Side-chain recognition at a DUF1569 surface

The site on this DUF1569 domain-containing protein from Flammeovirga poses a mixed chemical problem. A short, largely nonpolar helix lies among loops bearing aromatic and basic side chains. A helical minibinder must cover the greasy surface while accommodating the positive charges around it.

Target: MKKIEALLIDIESKIENHHLLQSTVSEANVGWHIKHSLLVLDSVIEAMKKSDPQKYKWSFKIPRLIVFGMNKIPRGKGKSPKMVRPETYDEASLKADLKVTQQKIADLNTLEKEKYFKHPYFGDLKKKQALKFLMIHTKHHMAIVDDIIKARNK

Starting binder: MSDLLDELFSDPEDKAEALEALKFAVEYFDDEVDEEDFRRMLFRNARKNGLDSPEVDKQIELVAELYRLVKEARKEARKKQ

Computed backbone of the complex, before any changes:
Amino acid sequence: MKKIEALLIDIESKIENHHLLQSTVSEANVGWHIKHSLLVLDSVIEAMKKSDPQKYKWSFKIPRLIVFGMNKIPRGKGKSPKMVRPETYDEASLKADLKVTQQKIADLNTLEKEKYFKHPYFGDLKKKQALKFLMIHTKHHMAIVDDIIKARNK
Amino acid sequence: MSDLLDELFSDPEDKAEALEALKFAVEYFDDEVDEEDFRRMLFRNARKNGLDSPEVDKQIELVAELYRLVKEARKEARKKQ
Repeated sequence: MKKIEALLIDIESKIENHHLLQSTVSEANVGWHIKHSLLVLDSVIEAMKKSDPQKYKWSFKIPRLIVFGMNKIPRGKGKSPKMVRPETYDEASLKADLKVTQQKIADLNTLEKEKYFKHPYFGDLKKKQALKFLMIHTKHHMAIVDDIIKARNK
Repeated sequence: MSDLLDELFSDPEDKAEALEALKFAVEYFDDEVDEEDFRRMLFRNARKNGLDSPEVDKQIELVAELYRLVKEARKEARKKQ
């Protein structure tokens, strides 16, 4: 939880750079990666809140085992679901989105540990694993953001 | 190599996803992580998450063997340029 909150502070400090784009790093600009990260955080937290622990089904998923072991996601691979693909955003809306995400993260303090999120590649992830996924995923996009900013600022 | 993937998965889509993840791991580690190191990493993370059943252990052993096979296939492909 403290580590996710630190990532949100990092996101906040970079919202002003939302227009920056460097195609050699990513086809999407900084704002896209920030908005996408916030959408995924929001979506996973809401899915866990709505989950029924009795419907949790453990499965063996090699991608989960590898990604969680490495703490890395490959760049430029895979498609995001449409509901977490940004369409429009600006500085003001990103700041508002961040505040919504901050509240949802605060709600995690009371979330039952057996609540879960269904991931298309990783299977059902209980709260602890879902939070690890959120850390890995957010860090992945913030590393891309940092590379875009670095390339543009020389 | 495909024999092990067929043994682990009935769904062709799951097989493709597993192979892509293994290829990613092999490229990322680029000869610095052998099968034993990779196996140790997988067991460590499984135990951190409370996964310590004989079924999980068997699956980790199979995944570690698949990692070695993908690594060997990458070496052979690079020899042929």

All structures and binding effects described here are computed, and none has been measured. Substitutions are always in the binder, and the residues a binder side chain touches are the target's. Each mutant is made from and compared with the baseline, the best design up to that point.

1. F24M replaces a ring in binder helix 2 that lies against the target's Met70, Lys72, Ile73 and Pro74. It is likely a setback, and the baseline stays. No reliable bound structure emerges, so the cause is uncertain, though flexible methionine may fit this patch less well.

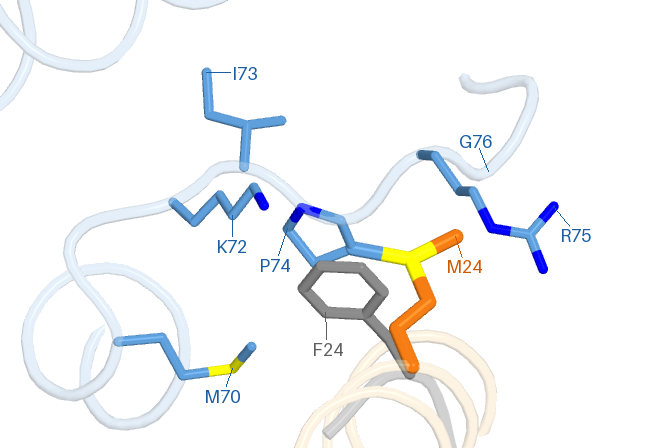
F24M beside target Met70 through Gly76, with the old side chain gray, the new one orange and target residues blue. Each close-up shows one of several predicted models, with close polar atoms joined by dashes; the text goes by what most predictions agree on, which may be fewer bonds.

2. V63I enlarges a helix 4 valine that touches the target's Ile62. In the computational screen it is predicted to weaken binding, and it is dropped. The complex cannot be modelled with confidence; the extra carbon may be hard to accommodate.

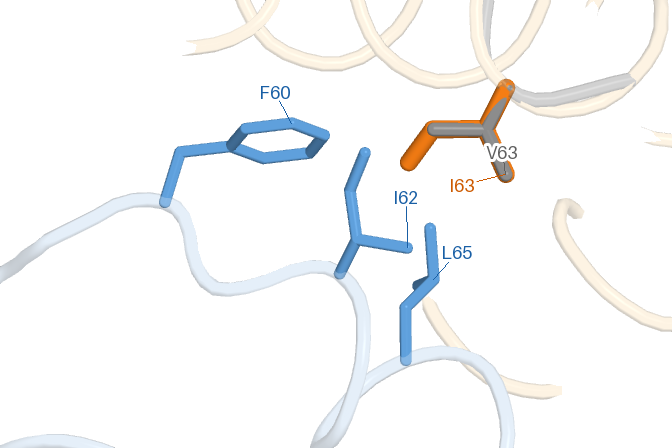
V63I laid onto the earlier design's pose, near target Phe60, Ile62 and Leu65.

3. F38L removes a helix 3 ring that only grazes the target's Ile66. The predicted effect is weaker binding, so phenylalanine stays. The binder's placement becomes uncertain. With so little direct contact, the ring may matter mainly for the binder's own packing.

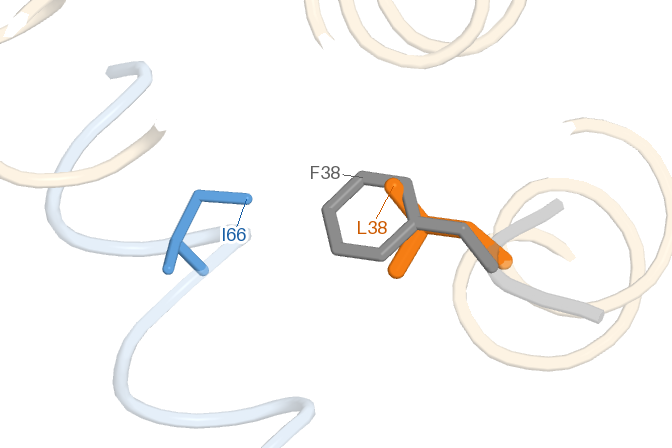
F38L near target Ile66.

4. L22M alters a helix 2 leucine resting on the target's Ile66. The mutant's predicted affinity decreases, and it is set aside. No dependable structure shows why, but branched leucine may offer a firmer surface than methionine.

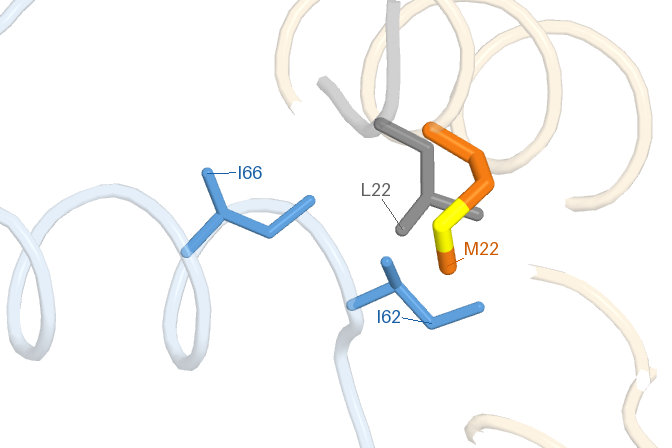
L22M near target Ile62 and Ile66.

5. A25S adds a hydroxyl to a helix 2 alanine that touches the target's Met70. This binder is predicted to underperform the baseline, which stands. Its binding mode is unresolved. A polar group may be costly in this nonpolar spot.

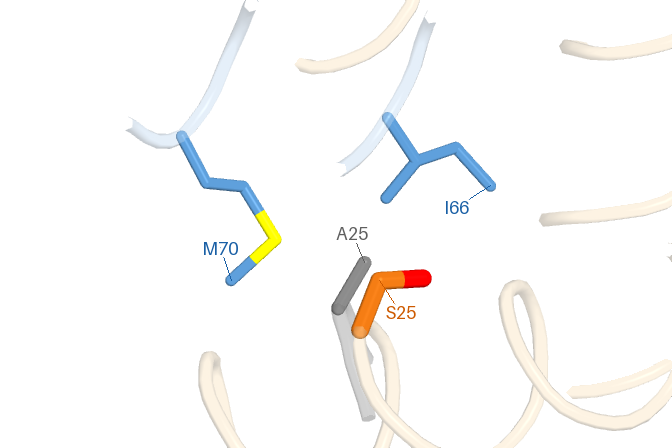
A25S near target Ile66 and Met70.

6. A21M+N45E changes Ala21 in helix 2, which touches the target's Pro63 and Ile66, and Asn45 in helix 3, which touches Gly69 and hydrogen-bonds to Lys132. The pair is likely an improvement and becomes the baseline. The binder shifts: Met21 reaches Ile66, Val67 and Pro74, while Glu45 meets Leu65 and Phe68 and forms a salt bridge with Lys132. Binder Asn49 gains a hydrogen bond to Arg64, and binder Ala18 leaves Ile62. Broader nonpolar coverage and charge pairing could both help, but their shares cannot be separated.

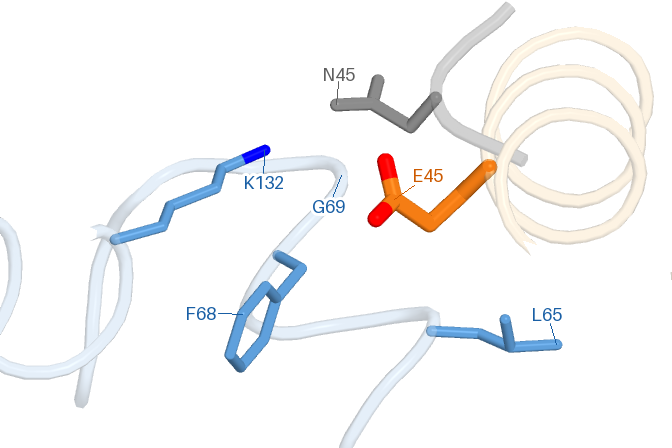
N45E among target Leu65, Phe68, Gly69 and Lys132.

7. A18S changes a helix 2 alanine that now lacks any consistent contact. In the screen it is predicted to strengthen binding, and the substitution is kept. Ser18 sits against the target's Ile62 and Pro63. Binder Glu17 and Met21 also reach Pro63, and binder Asp14 regains a salt bridge with Lys61. Serine makes no evident hydrogen bond to the target, so the gain may come from better seating of the helix.

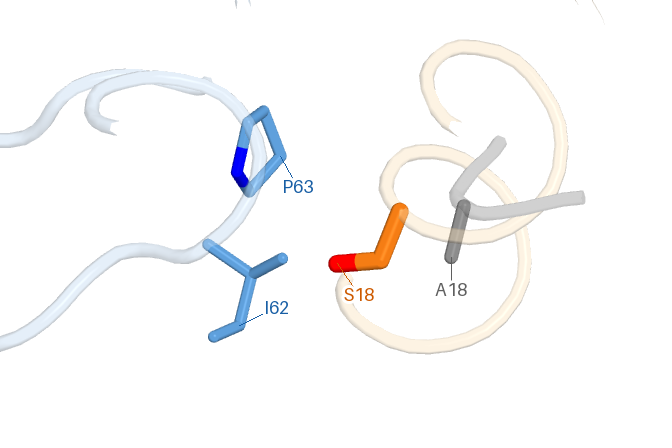
A18S beside target Ile62 and Pro63.

8. N49E puts a charge on the helix 3 residue that hydrogen-bonds to the target's Arg64. The expected effect is stronger binding, and this mutant becomes the baseline. Glu49 forms a salt bridge with Arg64 and hydrogen bonds to Trp58 and Gln129. A longer, anionic side chain serving three partners plausibly outweighs the lost contact between binder Ile60 and target Leu65.

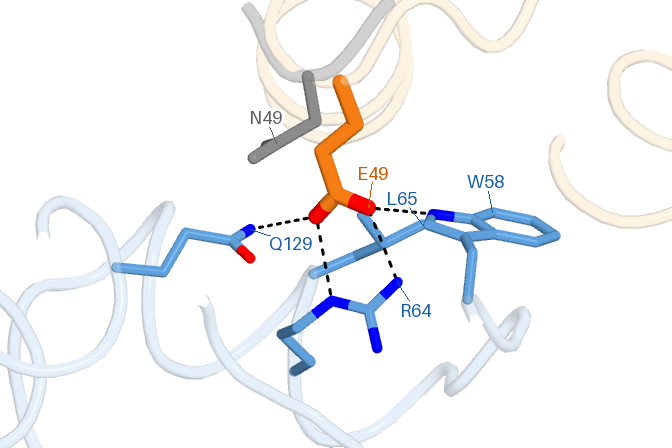
N49E among target Trp58, Arg64, Leu65 and Gln129.

9. L42F+L51F replaces Leu42 in helix 3, which covers the target's Leu65 and Ile66, and loop residue Leu51, which covers Trp58 and Phe60. Predicted affinity decreases sharply, and neither is kept. Phe42 retains the same partners, while Phe51 trades Phe60 for Arg64. Helix 4 gains contacts, but binder Ala25 and Met41 lose Met70. Either ring may nudge the binder off the target helix.

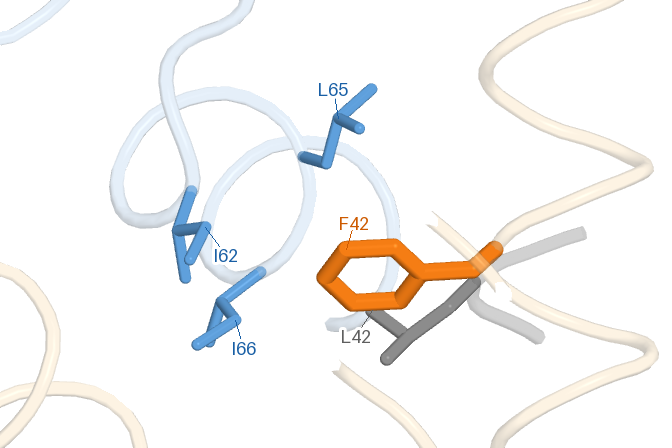
L42F near target Ile62, Leu65 and Ile66.

10. F38Y+L51F adds a hydroxyl to Phe38, now resting on the target's Ile66, and again replaces the leucine on Trp58 and Phe60. This binder is predicted to fall far short of the baseline and is discarded. Tyr38 only brushes Ile66, and Phe51 keeps just Trp58. Two large losses share L51F, which casts suspicion on it without isolating it.

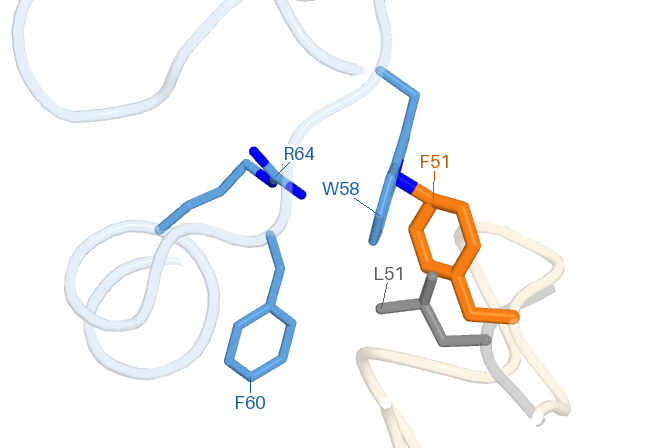
L51F near target Trp58, Phe60 and Arg64.

11. E13F+E49F replaces Glu13 in helix 2, which skims the target's Tyr121, and Glu49, the partner of Trp58, Arg64 and Gln129. It is likely a major setback, leaving the baseline unchanged. Phe13 finds no lasting partner. Phe49 lies against Arg64, Leu65, Phe68 and Gln129, but cannot reproduce the polar bonds, and binder Asp14 loses its salt bridge. These losses probably outweigh the new packing.

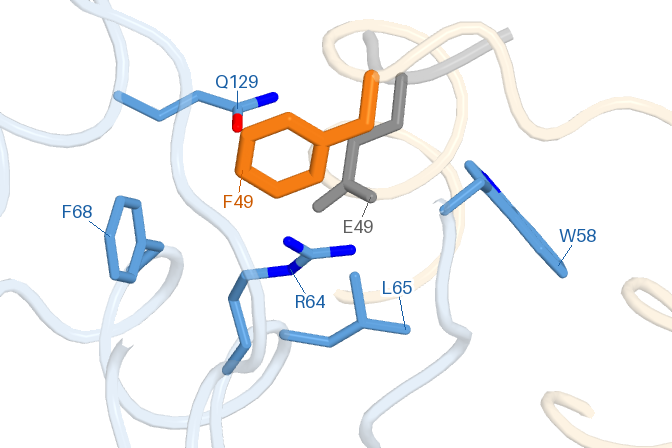
E49F among target Trp58, Arg64, Leu65, Phe68 and Gln129.

12. F24L+L51K replaces the ring on the target's Met70, Lys72, Ile73 and Pro74, and the leucine on Trp58 and Phe60. In the screen the pair is predicted to strengthen binding, and both are carried forward. Leu24 touches Pro74 and Gly76, and Lys51 keeps Trp58. In helix 4, binder Val56 gains Trp58, while Ile60 and Val63 gain Phe60. Binder Ala25 and Met41 lose Met70, and Glu20 loses a salt bridge with Lys77. Mutant 9 shows similar rearrangements with the opposite outcome, so contacts do not explain this gain, and neither substitution can claim it alone.

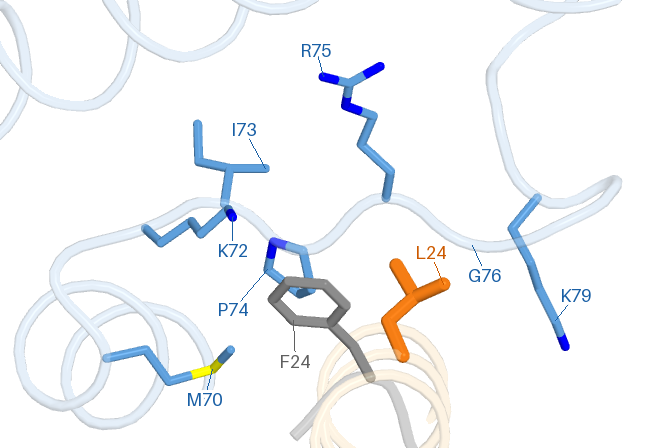
F24L near target Met70, Lys72 through Gly76, and Lys79.

13. F38W enlarges the ring on the target's Ile66. The computed effect is weaker binding, and the baseline stays. Trp38 still touches Ile66, but helix 2 changes partners, gaining contacts with Ile62, Lys72 and Arg75 and losing others with Pro63, Met70 and Tyr121. With leucine and tyrosine also appearing in weaker predictions, this space seems fitted to phenylalanine.

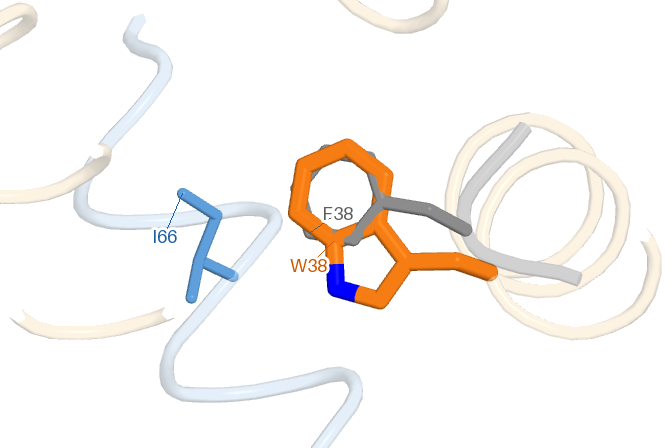
F38W beside target Ile66.

14. E17A+E49L shortens Glu17 in helix 2, which lies on the target's Pro63 and Tyr121, and replaces the glutamate bonded to Trp58, Arg64 and Gln129. Predicted affinity decreases, and both glutamates stay. Ala17 retains only Tyr121, while Leu49 touches Arg64 and Gln129 without polar bonds. This agrees with a preference for carboxylate at 49, although E17A may contribute.

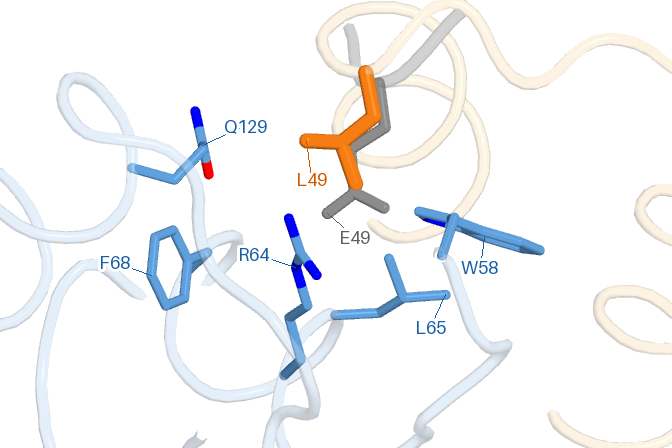
E49L among target Trp58, Arg64, Leu65, Phe68 and Gln129.

15. E20K reverses the charge of a helix 2 residue in marginal contact with the target's Lys79. This binder is predicted to roughly match the baseline and is not adopted. Lys20 has no persistent partner, suggesting that charge here matters little.

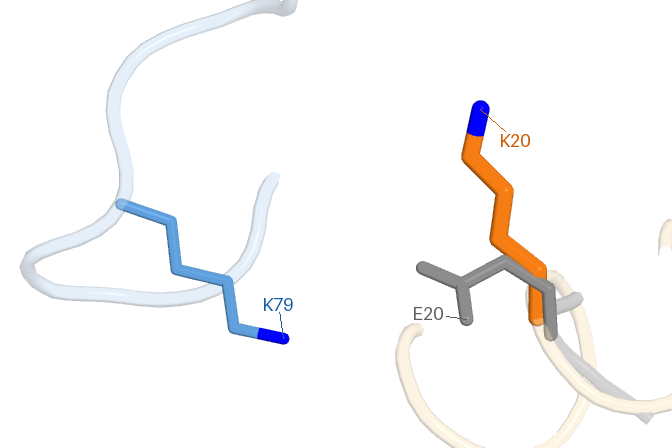
E20K near target Lys79.

16. A25L+E45R enlarges Ala25, which lightly touches the target's Ile66, Met70 and Pro74, and reverses the charge of Glu45, now on Phe68 and Gly69 without its salt bridge. It is likely a severe setback and is dropped. Leu25 presses on Ile66 and Met70, while other helix 2 residues lose contacts with Pro63, Val67 and Tyr121. Arg45 adds Leu65 but approaches the like charge of Lys132. Crowding, repulsion or both could be responsible.

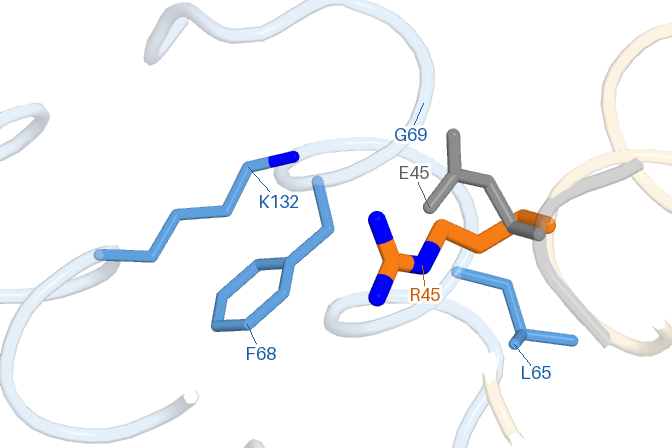
E45R among target Leu65, Phe68, Gly69 and Lys132.

17. E45V+K51Q neutralizes the glutamate on the target's Phe68 and Gly69 and the lysine on Trp58. In the screen the pair is predicted to leave binding essentially unchanged, and the baseline stands. Val45 touches Leu65 and Phe68, and Gln51 keeps Trp58. Unless opposing effects cancel, neither position needs its charge.

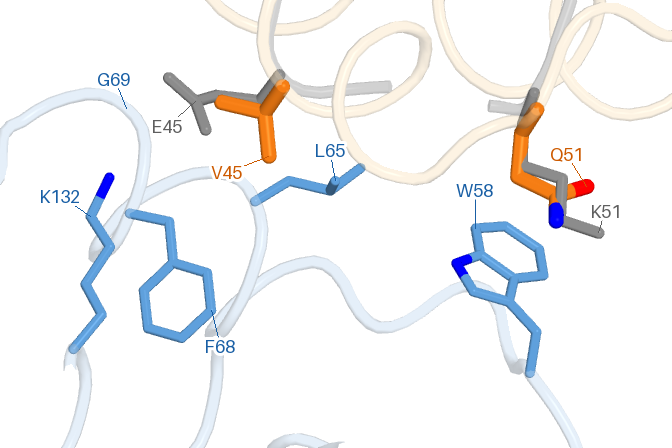
E45V+K51Q near target Trp58, Leu65, Phe68, Gly69 and Lys132.

18. E20S+A25L changes the glutamate skimming the target's Lys79 and the alanine near Ile66, Met70 and Pro74. The predicted effect is much weaker binding, and neither is kept. Ser20 makes no regular contact. Leu25 again meets Ile66 and Met70, and helix 2 sheds the same contacts as in mutant 16. Since position 20 tolerates lysine, the likelier cause is Leu25 wedging the helix away.

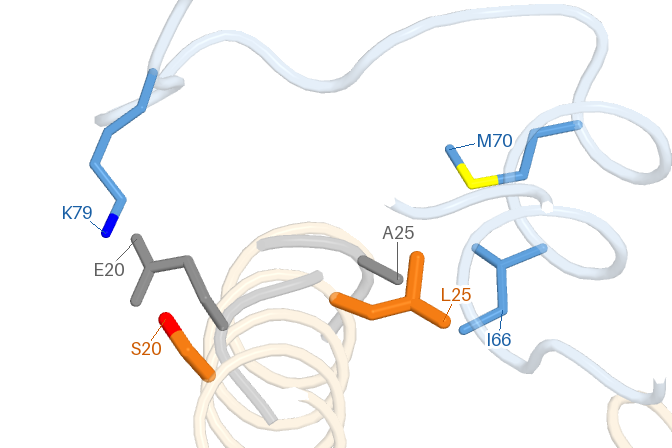
E20S+A25L near target Ile66, Met70 and Lys79.

The best design is mutant 12, carrying A18S+A21M+F24L+N45E+N49E+L51K. Its interface is modelled with confidence, and it is predicted to bind far better than the starting binder.

Final binder: MSDLLDELFSDPEDKAESLEMLKLAVEYFDDEVDEEDFRRMLFREARKEGKDSPEVDKQIELVAELYRLVKEARKEARKKQ

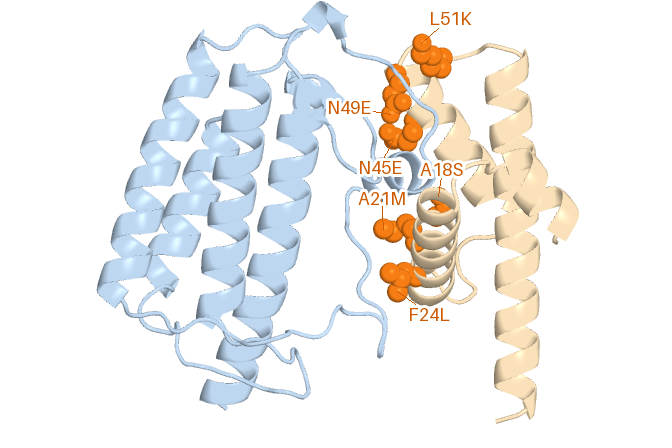
The final complex, with the target pale blue, the binder pale orange and side chains that differ from the start as orange spheres.

The predictions favor closely fitted nonpolar coverage of the target helix. Binder Met21 spans Pro63, Ile66, Val67 and Pro74, with Leu24 alongside on Pro74 and Gly76. Binder Leu22, Phe38 and Leu42 cover Ile66 and Leu65, and Tyr28 and Phe29 cover Met70. In helix 4, Val56, Ile60 and Val63 gather on the target's Phe60. Small side chains suit the close approaches: serine at binder position 18 and alanine at 25.

The clearest polar preference is glutamate at binder position 49, joining the target's Trp58, Arg64 and Gln129. Position 45 appears to accept glutamate or valine, 51 lysine or glutamine, and 20 either charge. The predictions disfavor methionine at 22 or 24, serine at 25, isoleucine at 63 and a resized side chain at 38. On the evidence of paired substitutions, they also argue against leucine at 25, phenylalanine at 51 and nonpolar residues at 49, and more tentatively against a ring at 42 or arginine at 45, beside the target's Lys132.